Target, elongation factor G (EF-G) from Bacteroidales, possibly a single domain: MGATHLDVYVDKIKLNNQSGTVCALNCRYKDGVDGEQKRTGATDSFPVGQNKTLDLNSLPELNELYNKGREVYVTAHVDVKAGKDDYADIWAKYKPNSEKGAEFTISGVINFTDVGFNGLID

Starting antibody Fv: VH: QVQLVQSGAEVKKPGSSVKVSCKTSGGIFFSPFVNWVRQAPGQGPEWMGRVNTGTGTTNYAQKFQGRITITADKSTSTAYMELSSLTSEDTAIYYCARPGPKLNAGSLGYWGQGTLVTVSS VL: QSVLTQPPSASGTPGQRVTISCSGSSSDAGLLLYNWYQHLPGTAPKLLMSSNSRRPSGVPARFSGSKSGTSASLAISGLRSEDEADYYCASFNVRTVLWVFGGGTKLTVL

Modelled complex:
């Protein structure tokens, strides 16, 4: 069971909360397809029916790797209040100022969630 | 489990319209997207379009632009596909399909049973 | 408007490995997620493979998928008579959010 790596550049991640949870969005990232997976800081928490966008351009962890010429992969990681975190399995590449986003949706209920990729957004 | 139940078969005259319904039930893991795919006899499937049931935003295949309208009613968990100006070339089985089991929009894991639409004079 | 080309037929004997190709053309190579569907007469298509190589729960491990550029491939190892069906590739473009289906391959098990 492997993750999918898209050959597309993004500079933001958007999460729609369609779950029965309160969640916060952070970026899960790695240096190359086989890199160690790490997380950035999160957005504020938000409930069902709301969404948040994380601007990747301002994240020093990502820019440090990018400026060293590394291939930085990013996906949505979701902190779930009082439950298990979850994350997506579709990865895009980070490029500052690429003016494209990856959009995701979290659905389900606490401890039984799913984070799905919707597609690219402007 | 998730079930998509479609409205029954229809016989239509050329020039008329058809509206097919698709009701989703039986689960809590629903991608907001409902897709419509048809398959005419002897042909491969043909994607027609989709609706985001949360926002109402639609995306249509270019071939159907101007003839297709896809809508959703969240209160009944039902999506609709309406195709106008029918010809005999529109005779097909029409399916609704939703992402799953992972909610990635790039997979169609849940399918309705299909609705046969026959267009004849 | 993209086109996915599949061979119209394929065949094999029980126990054999069979592959079905799916060829696209385009500048879209990095934007595509390929799926494979099995279609038996009188039923809805069944998802066999998503995201190029992901096998959904309940699909036997003898089915596998791969992507190379704008092309995709479905492999069926240990071929069985119940594998006789129509097989469709499909692509999802992550930017345009459009789907394209191939014309299908009729697999015959001899």
């Amino acid at each position: 069971m492997g993750a999918t790596h898209l050959d597309v550049y993004v500079d933001k991640i958007k999460l729609n909360n369609q779950s029965g949870t309160v969640c916060a969005l952070n970026c899960r990232y790695k240096d190359g397809v086989d890199g160690e997976q790490k997380r950035t800081g999160a957005t504020d928490s938000f409930p069902v029916g709301q969404n948040k966008t994380l601007d990747l351009n301002s994240l020093p962890e990502l820019n440090e790797l990018y400026n060293k010429g590394r291939e930085v992969y990013v996906t949505a990681h979701v902190d779930v209040k009082a439950g298990k975190d979850d994350y997506a399995d579709i990865w895009a590449k980070y490029k500052p100022n690429s003016e494209k986003g990856a959009e995701f949706t979290i659905s389900g209920v606490i401890n039984f969630t799913d984070v799905g990729f919707n597609g690219l957004i402007d | 489990q998730v079930q998509l139940v479609q409205s029954g078969a229809e016989v239509k005259k050329p020039g008329s319209s058809v509206k097919v319904s698709c009701k989703t039930s039986g689960g809590i893991f629903f991608s907001p997207f409902v897709n419509w795919v048809r398959q005419a006899p002897g042909q491969g499937p043909e994607w027609m379009g989709r609706v985001n049931t949360g926002t109402g935003t639609t995306n249509y295949a270019q071939k159907f632009q101007g003839r297709i309208t896809i809508t959703a009613d969240k209160s009944t968990s039902t999506a609709y596909m309406e195709l106008s100006s029918l010809t005999s070339e529109d005779t097909a089985i029409y399916y609704c399909a939703r992402p799953g089991p992972k909610l990635n929009a790039g997979s169609l894991g849940y399918w309705g049973q299909g609705t046969l639409v026959t267009v004849s004079s | 408007q993209s086109v996915l080309t599949q061979p119209p037929s394929a065949s094999g004997t029980p126990g054999q490995r069979v592959t079905i190709s799916c060829s696209g053309s385009s500048s879209d190579a990095g934007l595509l997620l390929y799926n494979w569907y099995q279609h038996l007469p009188g039923t809805a298509p069944k998802l066999l493979m998503s995201s190029n190589s992901r096998r959904p729960s309940g699909v036997p491990a003898r089915f596998s998928g791969s992507k190379s550029g704008t092309s995709a491939s479905l492999a069926i190892s240990g071929l069985r008579s119940e594998d006789e069906a129509d097989y469709y590739c499909a692509s999802f473009n992550v930017r345009t959010v459009l789907w394209v289906f191939g014309g299908g391959t009729k697999l015959t098990v001899l």

The site spans the target's strand residues from Thr105 to Leu120, its N-terminal stretch, Gln18 and the loop from Asp86 to Ile90. It combines hydrophobic side chains (Leu6, Val8, Ile90, Phe112, Phe117, Leu120) with acidic ones (Asp86, Asp89, Asp114). Antibody numbering is sequential along each chain. Every structure and binding outcome here is computed, not measured.

Step 1 makes light-chain L31F/L33P/F92L/R95K, and predicted binding is far inferior to that of the start. No reliable pose emerges. Light-chain Leu33 originally rests on the target's Leu6, and proline may disrupt that contact or the loop's shape, though any of the changes could be responsible.

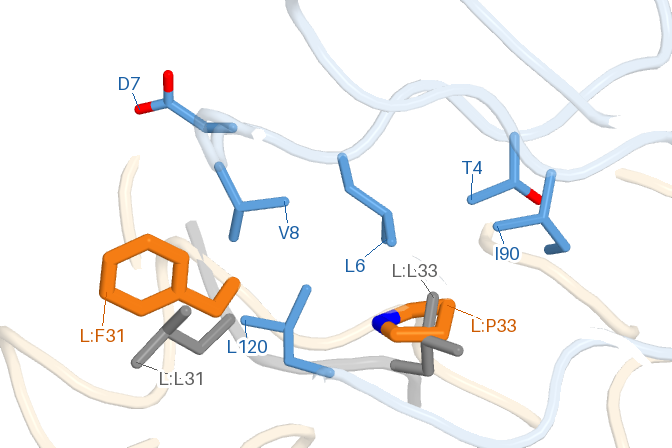
Light-chain L33P and L31F near the target's Leu6, Val8 and Leu120, with old side chains gray, new ones orange and target residues blue. These views use one predicted model apiece and draw its polar contacts as dashes; some don't hold up in repeat predictions, and the text doesn't count them.

In step 2, heavy-chain I28F/R50H with light-chain L33F/R95H is predicted to bind much worse. Light-chain Phe33 extends from the target's Leu6 to Thr4 and Ile90. However, heavy-chain residue 28 leaves the target's Val109, and light-chain Arg54 loses its hydrogen bond to the target's Gly2 backbone.

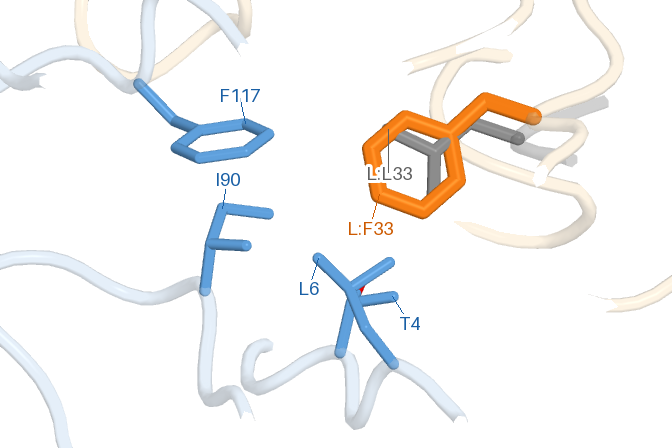
Light-chain L33F with the target's Thr4, Leu6, Ile90 and Phe117.

Step 3, heavy-chain F29Y/L103R, seems to hurt in the model. Heavy-chain Tyr29 stays on the target's Phe112, and heavy-chain Arg103 gains a salt bridge to the target's Asp86. Meanwhile heavy-chain Ala105 loses its backbone hydrogen bond with the target's Phe117 and its packing on Asn118, which may outweigh the new charge pair.

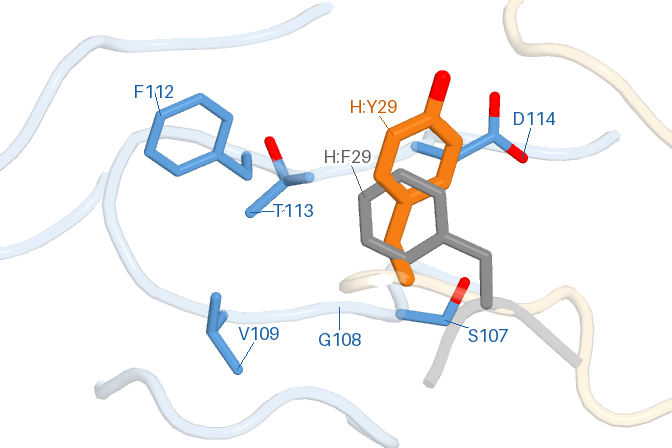
Heavy-chain F29Y beside the target's Gly108, Phe112 and Thr113.

Step 4 combines heavy-chain I28T/L103Q with light-chain R54N/V94I, and computed binding is superior. In CDR-L3, light-chain Ile94 keeps valine's contacts with the target's Leu6, Phe117 and Leu120 and also reaches Val8, so its extra carbon plausibly fills this hydrophobic patch better. The other new side chains only graze the target, and the salt bridge from light-chain residue 54 to the target's Asp89 disappears. All four changes are carried forward.

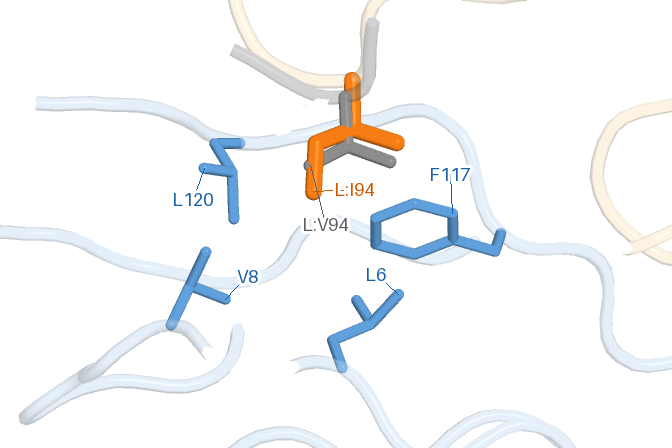
Light-chain V94I among the target's Leu6, Val8, Phe117 and Leu120.

In step 5, heavy-chain F29Y/F33W/K102N with light-chain L33Y is expected to bind far worse than the best design so far. Heavy-chain Lys102 in CDR-H3 forms a salt bridge with the target's Asp86, bonds to the Tyr87 backbone and lies against Asp89. The shorter, neutral asparagine keeps only a backbone bond to the target's Asp114, a likely cost. Heavy-chain Trp33 also largely withdraws from the target's Asn118, while both tyrosines retain the old contacts.

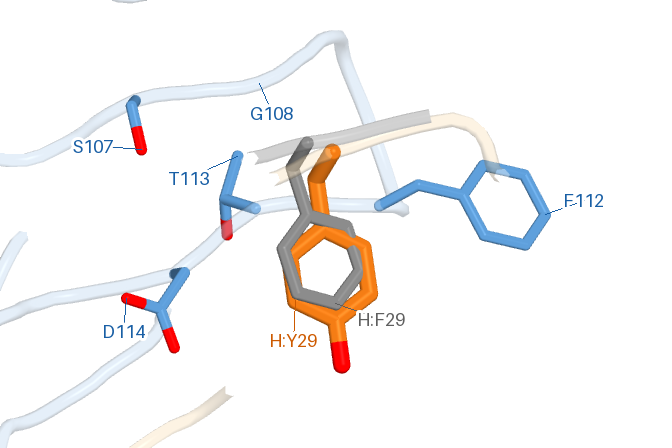
Heavy-chain F29Y with the target's Phe112, Thr113 and Asp114.

Step 6, heavy-chain K102R with light-chain L33I/F92W/I94V, appears to weaken predicted binding. Heavy-chain Arg102 pairs with the target's Asp114 as well as Asp86, and light-chain Trp92 settles on the target's Phe117 and Asn118. Light-chain Val94 no longer reaches the target's Val8, but with so much gained, the contacts do not clearly explain the decline.

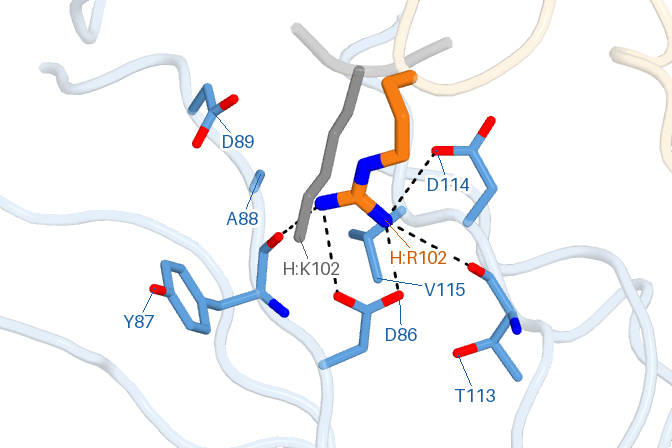
Heavy-chain K102R near the target's Asp86, Tyr87 and Asp114.

Step 7 introduces heavy-chain F30N/N52D and light-chain R95S/V97L, and modelled binding is superior. Heavy-chain Asp52 gains a hydrogen bond to the target's Gln18, while heavy-chain residue 30 keeps its backbone bond to the target's Ser107. The light-chain changes sit at the fringe, with little or no contact. No single change can be credited, and all are kept.

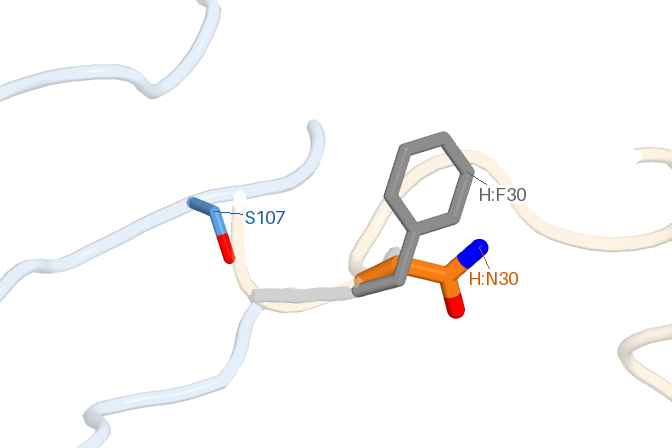
Heavy-chain F30N beside the target's Ser107.

In step 8, heavy-chain T28I with light-chain A29S is predicted to bind much worse. Heavy-chain residue 28 trades a backbone hydrogen bond with the target's Gly108 for packing on Val109. Light-chain residue 29 makes no lasting contact either way, but light-chain Ile94 slips off the target's Leu6, suggesting a shift in how the Fv sits.

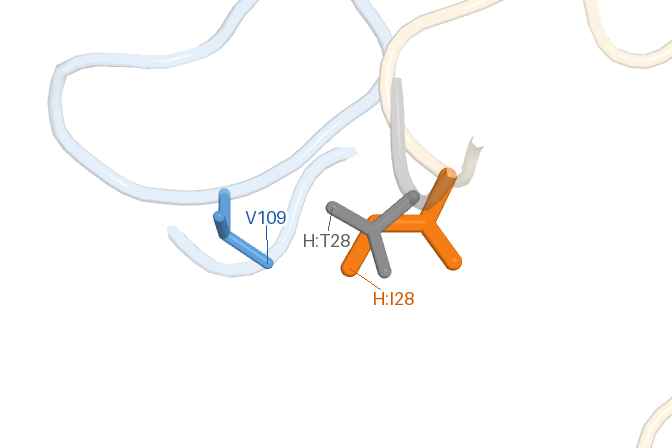
Heavy-chain T28I next to the target's Val109.

Step 9, heavy-chain F33N/Q103I with light-chain N54D/I94L, seems to hurt badly in the prediction. Light-chain Leu94 reproduces isoleucine's contacts, so the visible losses lie in the heavy chain. There, residue 33 leaves the target's Asn118, residue 103 leaves Met1, and the bonds to the target's Ser107 and Gln18 break. New bonds to the target's Phe117 backbone apparently do not compensate.

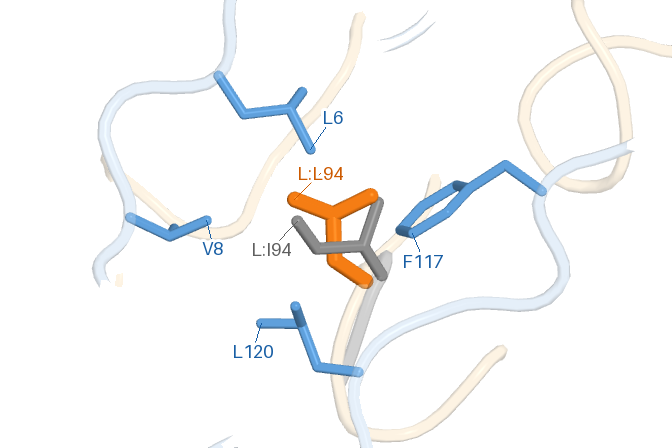
Light-chain I94L with the target's Leu6, Val8, Phe117 and Leu120.

Step 10 makes heavy-chain N30I/D52N, and computed binding is about level with the best design so far, which stays in place. Heavy-chain residue 30 bonds to the target's Ser107 through its backbone, which may explain why such different side chains serve. Heavy-chain Asn52 now bonds to the target's Gln18 too, so that contact does not seem to need a charge.

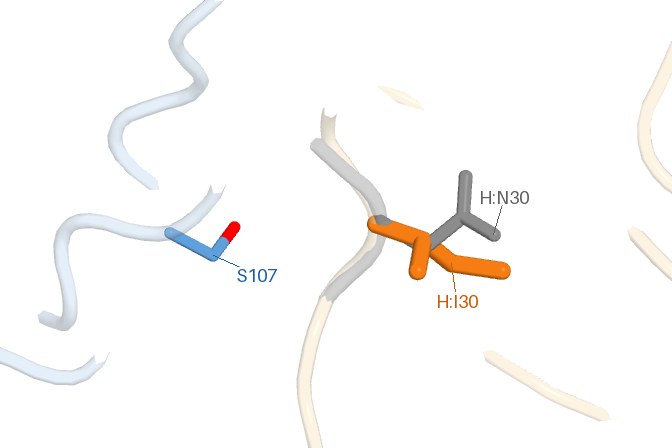
Heavy-chain N30I beside the target's Ser107.

In step 11, heavy-chain F29W with light-chain I94T is expected to bind far worse. The model finds no dependable pose. Tryptophan may be too bulky where heavy-chain Phe29 meets the target's Phe112 and Thr113, and threonine would bring a hydroxyl into the hydrophobic patch at the target's Leu6, Phe117 and Leu120.

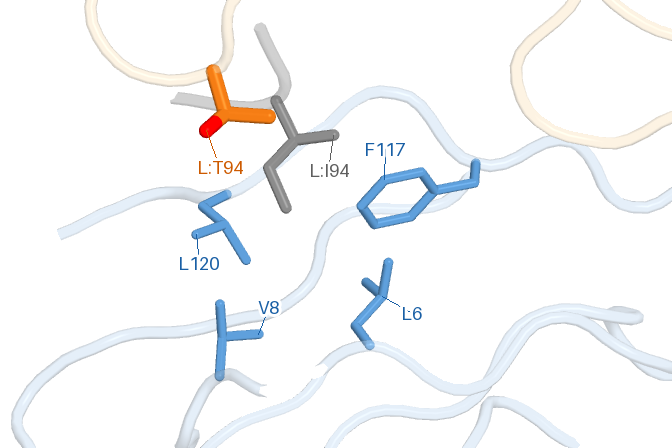
Light-chain I94T, with the variant laid onto the earlier design's pose, among the target's Leu6, Val8, Phe117 and Leu120.

Step 12, heavy-chain S31I/G54E with light-chain S51R/R55K, seems to hurt modelled binding. Light-chain Arg51 gains a salt bridge to the target's Asp89. Heavy-chain Ile31 and Glu54 take up contacts with the target's Thr105, Asn118 and Gln18, but heavy-chain Pro32 and Phe33 lose their hold on those same residues. The larger side chains may simply displace useful packing.

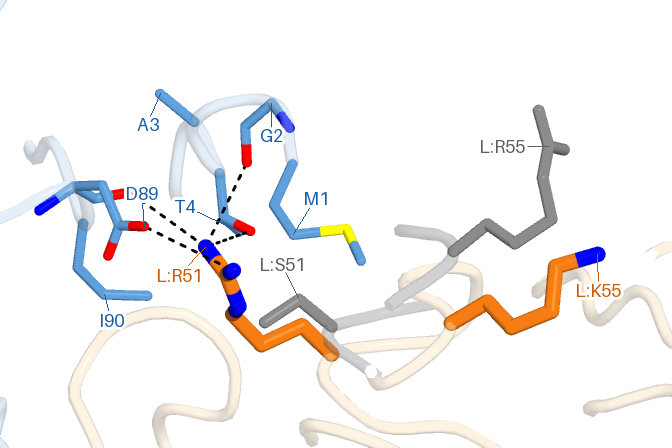
Light-chain S51R and R55K near the target's Met1, Gly2, Thr4 and Asp89.

Step 13 makes light-chain D28N/I94V, and predicted binding is far inferior. The shorter light-chain Val94 holds the target's Phe117 and Leu120 but loses Leu6, which light-chain Leu32 picks up. Light-chain residue 28 has no stable target contact before or after, though it could influence the shape of CDR-L1.

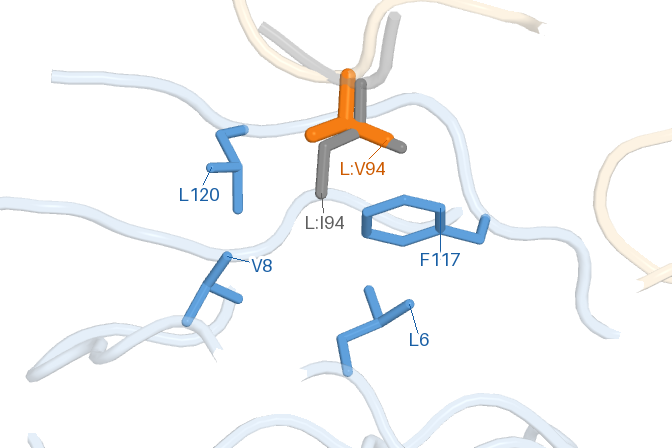
Light-chain I94V with the target's Leu6, Val8, Phe117 and Leu120.

In step 14, heavy-chain P32V/A105D with light-chain S57A/I94W is computed to bind much worse. No trustworthy pose results. Possible causes include removing heavy-chain Pro32 from the target's Gln18 and Thr105, placing a charge where heavy-chain Ala105 touches the target's Ile90, and crowding the hydrophobic patch with tryptophan.

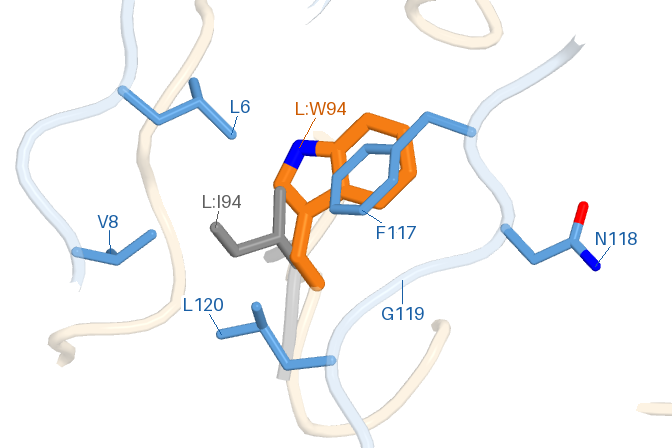
Light-chain I94W near the target's Leu6, Val8, Phe117 and Leu120.

Step 15, heavy-chain N104P with light-chain W99S, seems to help predicted binding. Neither original residue holds a lasting target contact, whereas heavy-chain Pro104 sits against the target's Ile90 and Phe117. Heavy-chain Ala105 gives up the target's Ile90 for a backbone hydrogen bond with Phe117, which light-chain Leu33 now also touches. Proline may stiffen CDR-H3 in a suitable shape, although light-chain Ser99 could contribute indirectly. Both changes are kept.

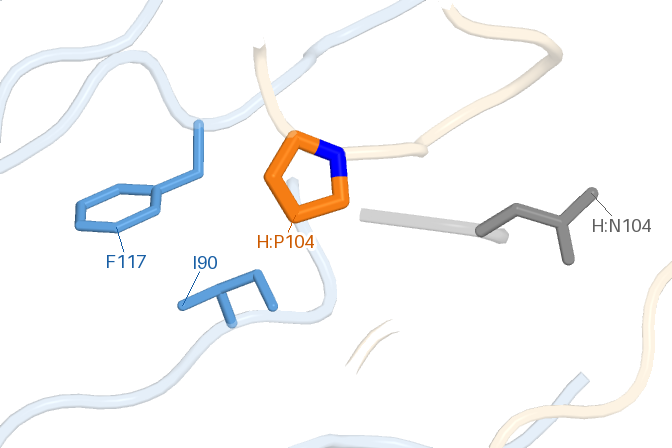
Heavy-chain N104P, with the old binder laid onto the new pose, beside the target's Ile90 and Phe117.

Step 16 combines heavy-chain F29L/P104L with light-chain G30P/F92N, and modelled binding is inferior. Heavy-chain Leu29 still meets the target's Phe112, and heavy-chain Leu104 still meets the target's Ile90 and Phe117. Yet heavy-chain Ala105 and light-chain Leu33 both lose the target's Phe117, consistent with proline supplying loop shape as well as hydrophobic surface.

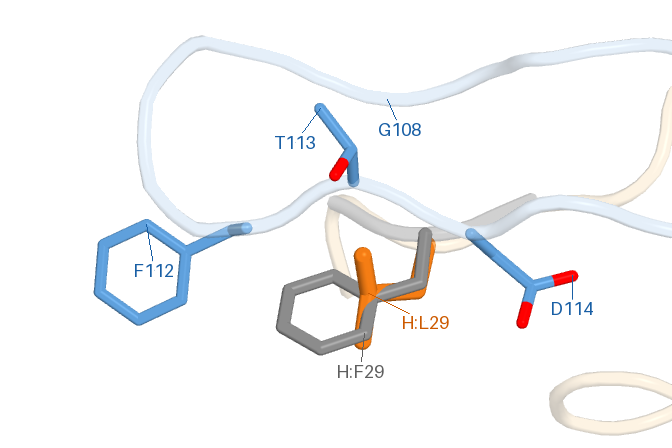
Heavy-chain F29L with the target's Phe112 and Thr113.

In step 17, heavy-chain F33D with light-chain L33W is predicted to bind far worse. Heavy-chain Asp33 loses the ring's packing on the target's Asn118. Light-chain Trp33 spreads onto the target's Thr4 and Ile90, perhaps crowding CDR-H3: heavy-chain Pro104 leaves Ile90, and heavy-chain Lys102 exchanges the target's Tyr87 and Asp89 for a salt bridge with Asp114.

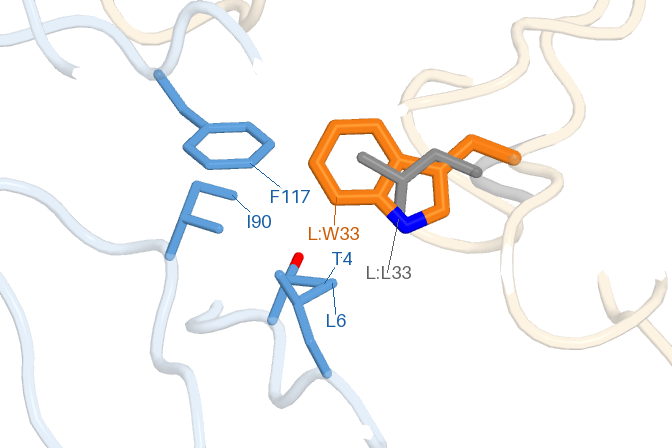
Light-chain L33W with the target's Thr4, Leu6, Ile90 and Phe117.

The best design overall comes from step 15 and carries heavy-chain I28T/F30N/N52D/L103Q/N104P and light-chain R54N/V94I/R95S/V97L/W99S. It is predicted to bind far better than the start, with a confidently modelled interface.

Final Fv: VH: QVQLVQSGAEVKKPGSSVKVSCKTSGGTFNSPFVNWVRQAPGQGPEWMGRVDTGTGTTNYAQKFQGRITITADKSTSTAYMELSSLTSEDTAIYYCARPGPKQPAGSLGYWGQGTLVTVSS VL: QSVLTQPPSASGTPGQRVTISCSGSSSDAGLLLYNWYQHLPGTAPKLLMSSNSNRPSGVPARFSGSKSGTSASLAISGLRSEDEADYYCASFNISTLLSVFGGGTKLTVL

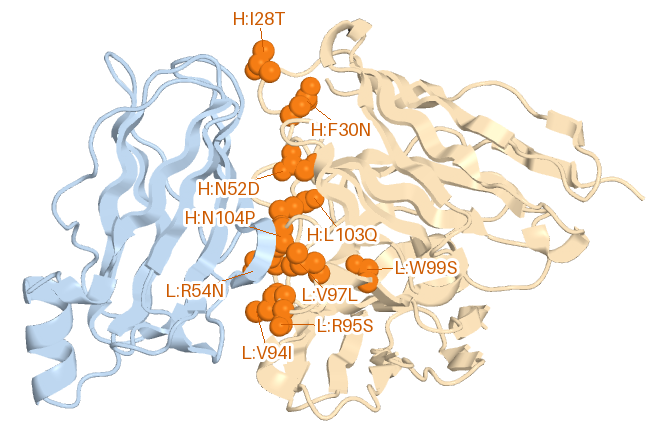
The final complex, with the target pale blue, the binder pale orange and side chains that differ from the start as orange spheres.

The predictions favor compact hydrophobic side chains around the target's Phe117, though no change is tested alone. Light-chain Ile94 covers the target's Leu6, Val8, Phe117 and Leu120 and bonds to the Leu120 backbone. Light-chain Leu33 meets the target's Leu6 and Phe117, while heavy-chain Pro104 covers the target's Ile90 and Phe117, next to the backbone bond made by heavy-chain Ala105.

Around this core, the models prefer heavy-chain Lys102 at the target's Asp86, heavy-chain Phe29 on the target's Phe112, and heavy-chain Pro32 and Phe33 on the target's Thr105 and Asn118. Small polar residues suit the edges, with heavy-chain Asp52 or Asn52 at the target's Gln18 and light-chain Asn54 at the target's Gly2 and Thr4. Heavy-chain position 30 appears tolerant.

The predictions discourage aromatic residues at light-chain position 33, polar or oversized ones at light-chain position 94, and replacing either heavy-chain phenylalanine. Arginines that add salt bridges to the acidic patch appear only in variants with weaker predicted binding, so preserving the existing packing looks more useful than adding contacts.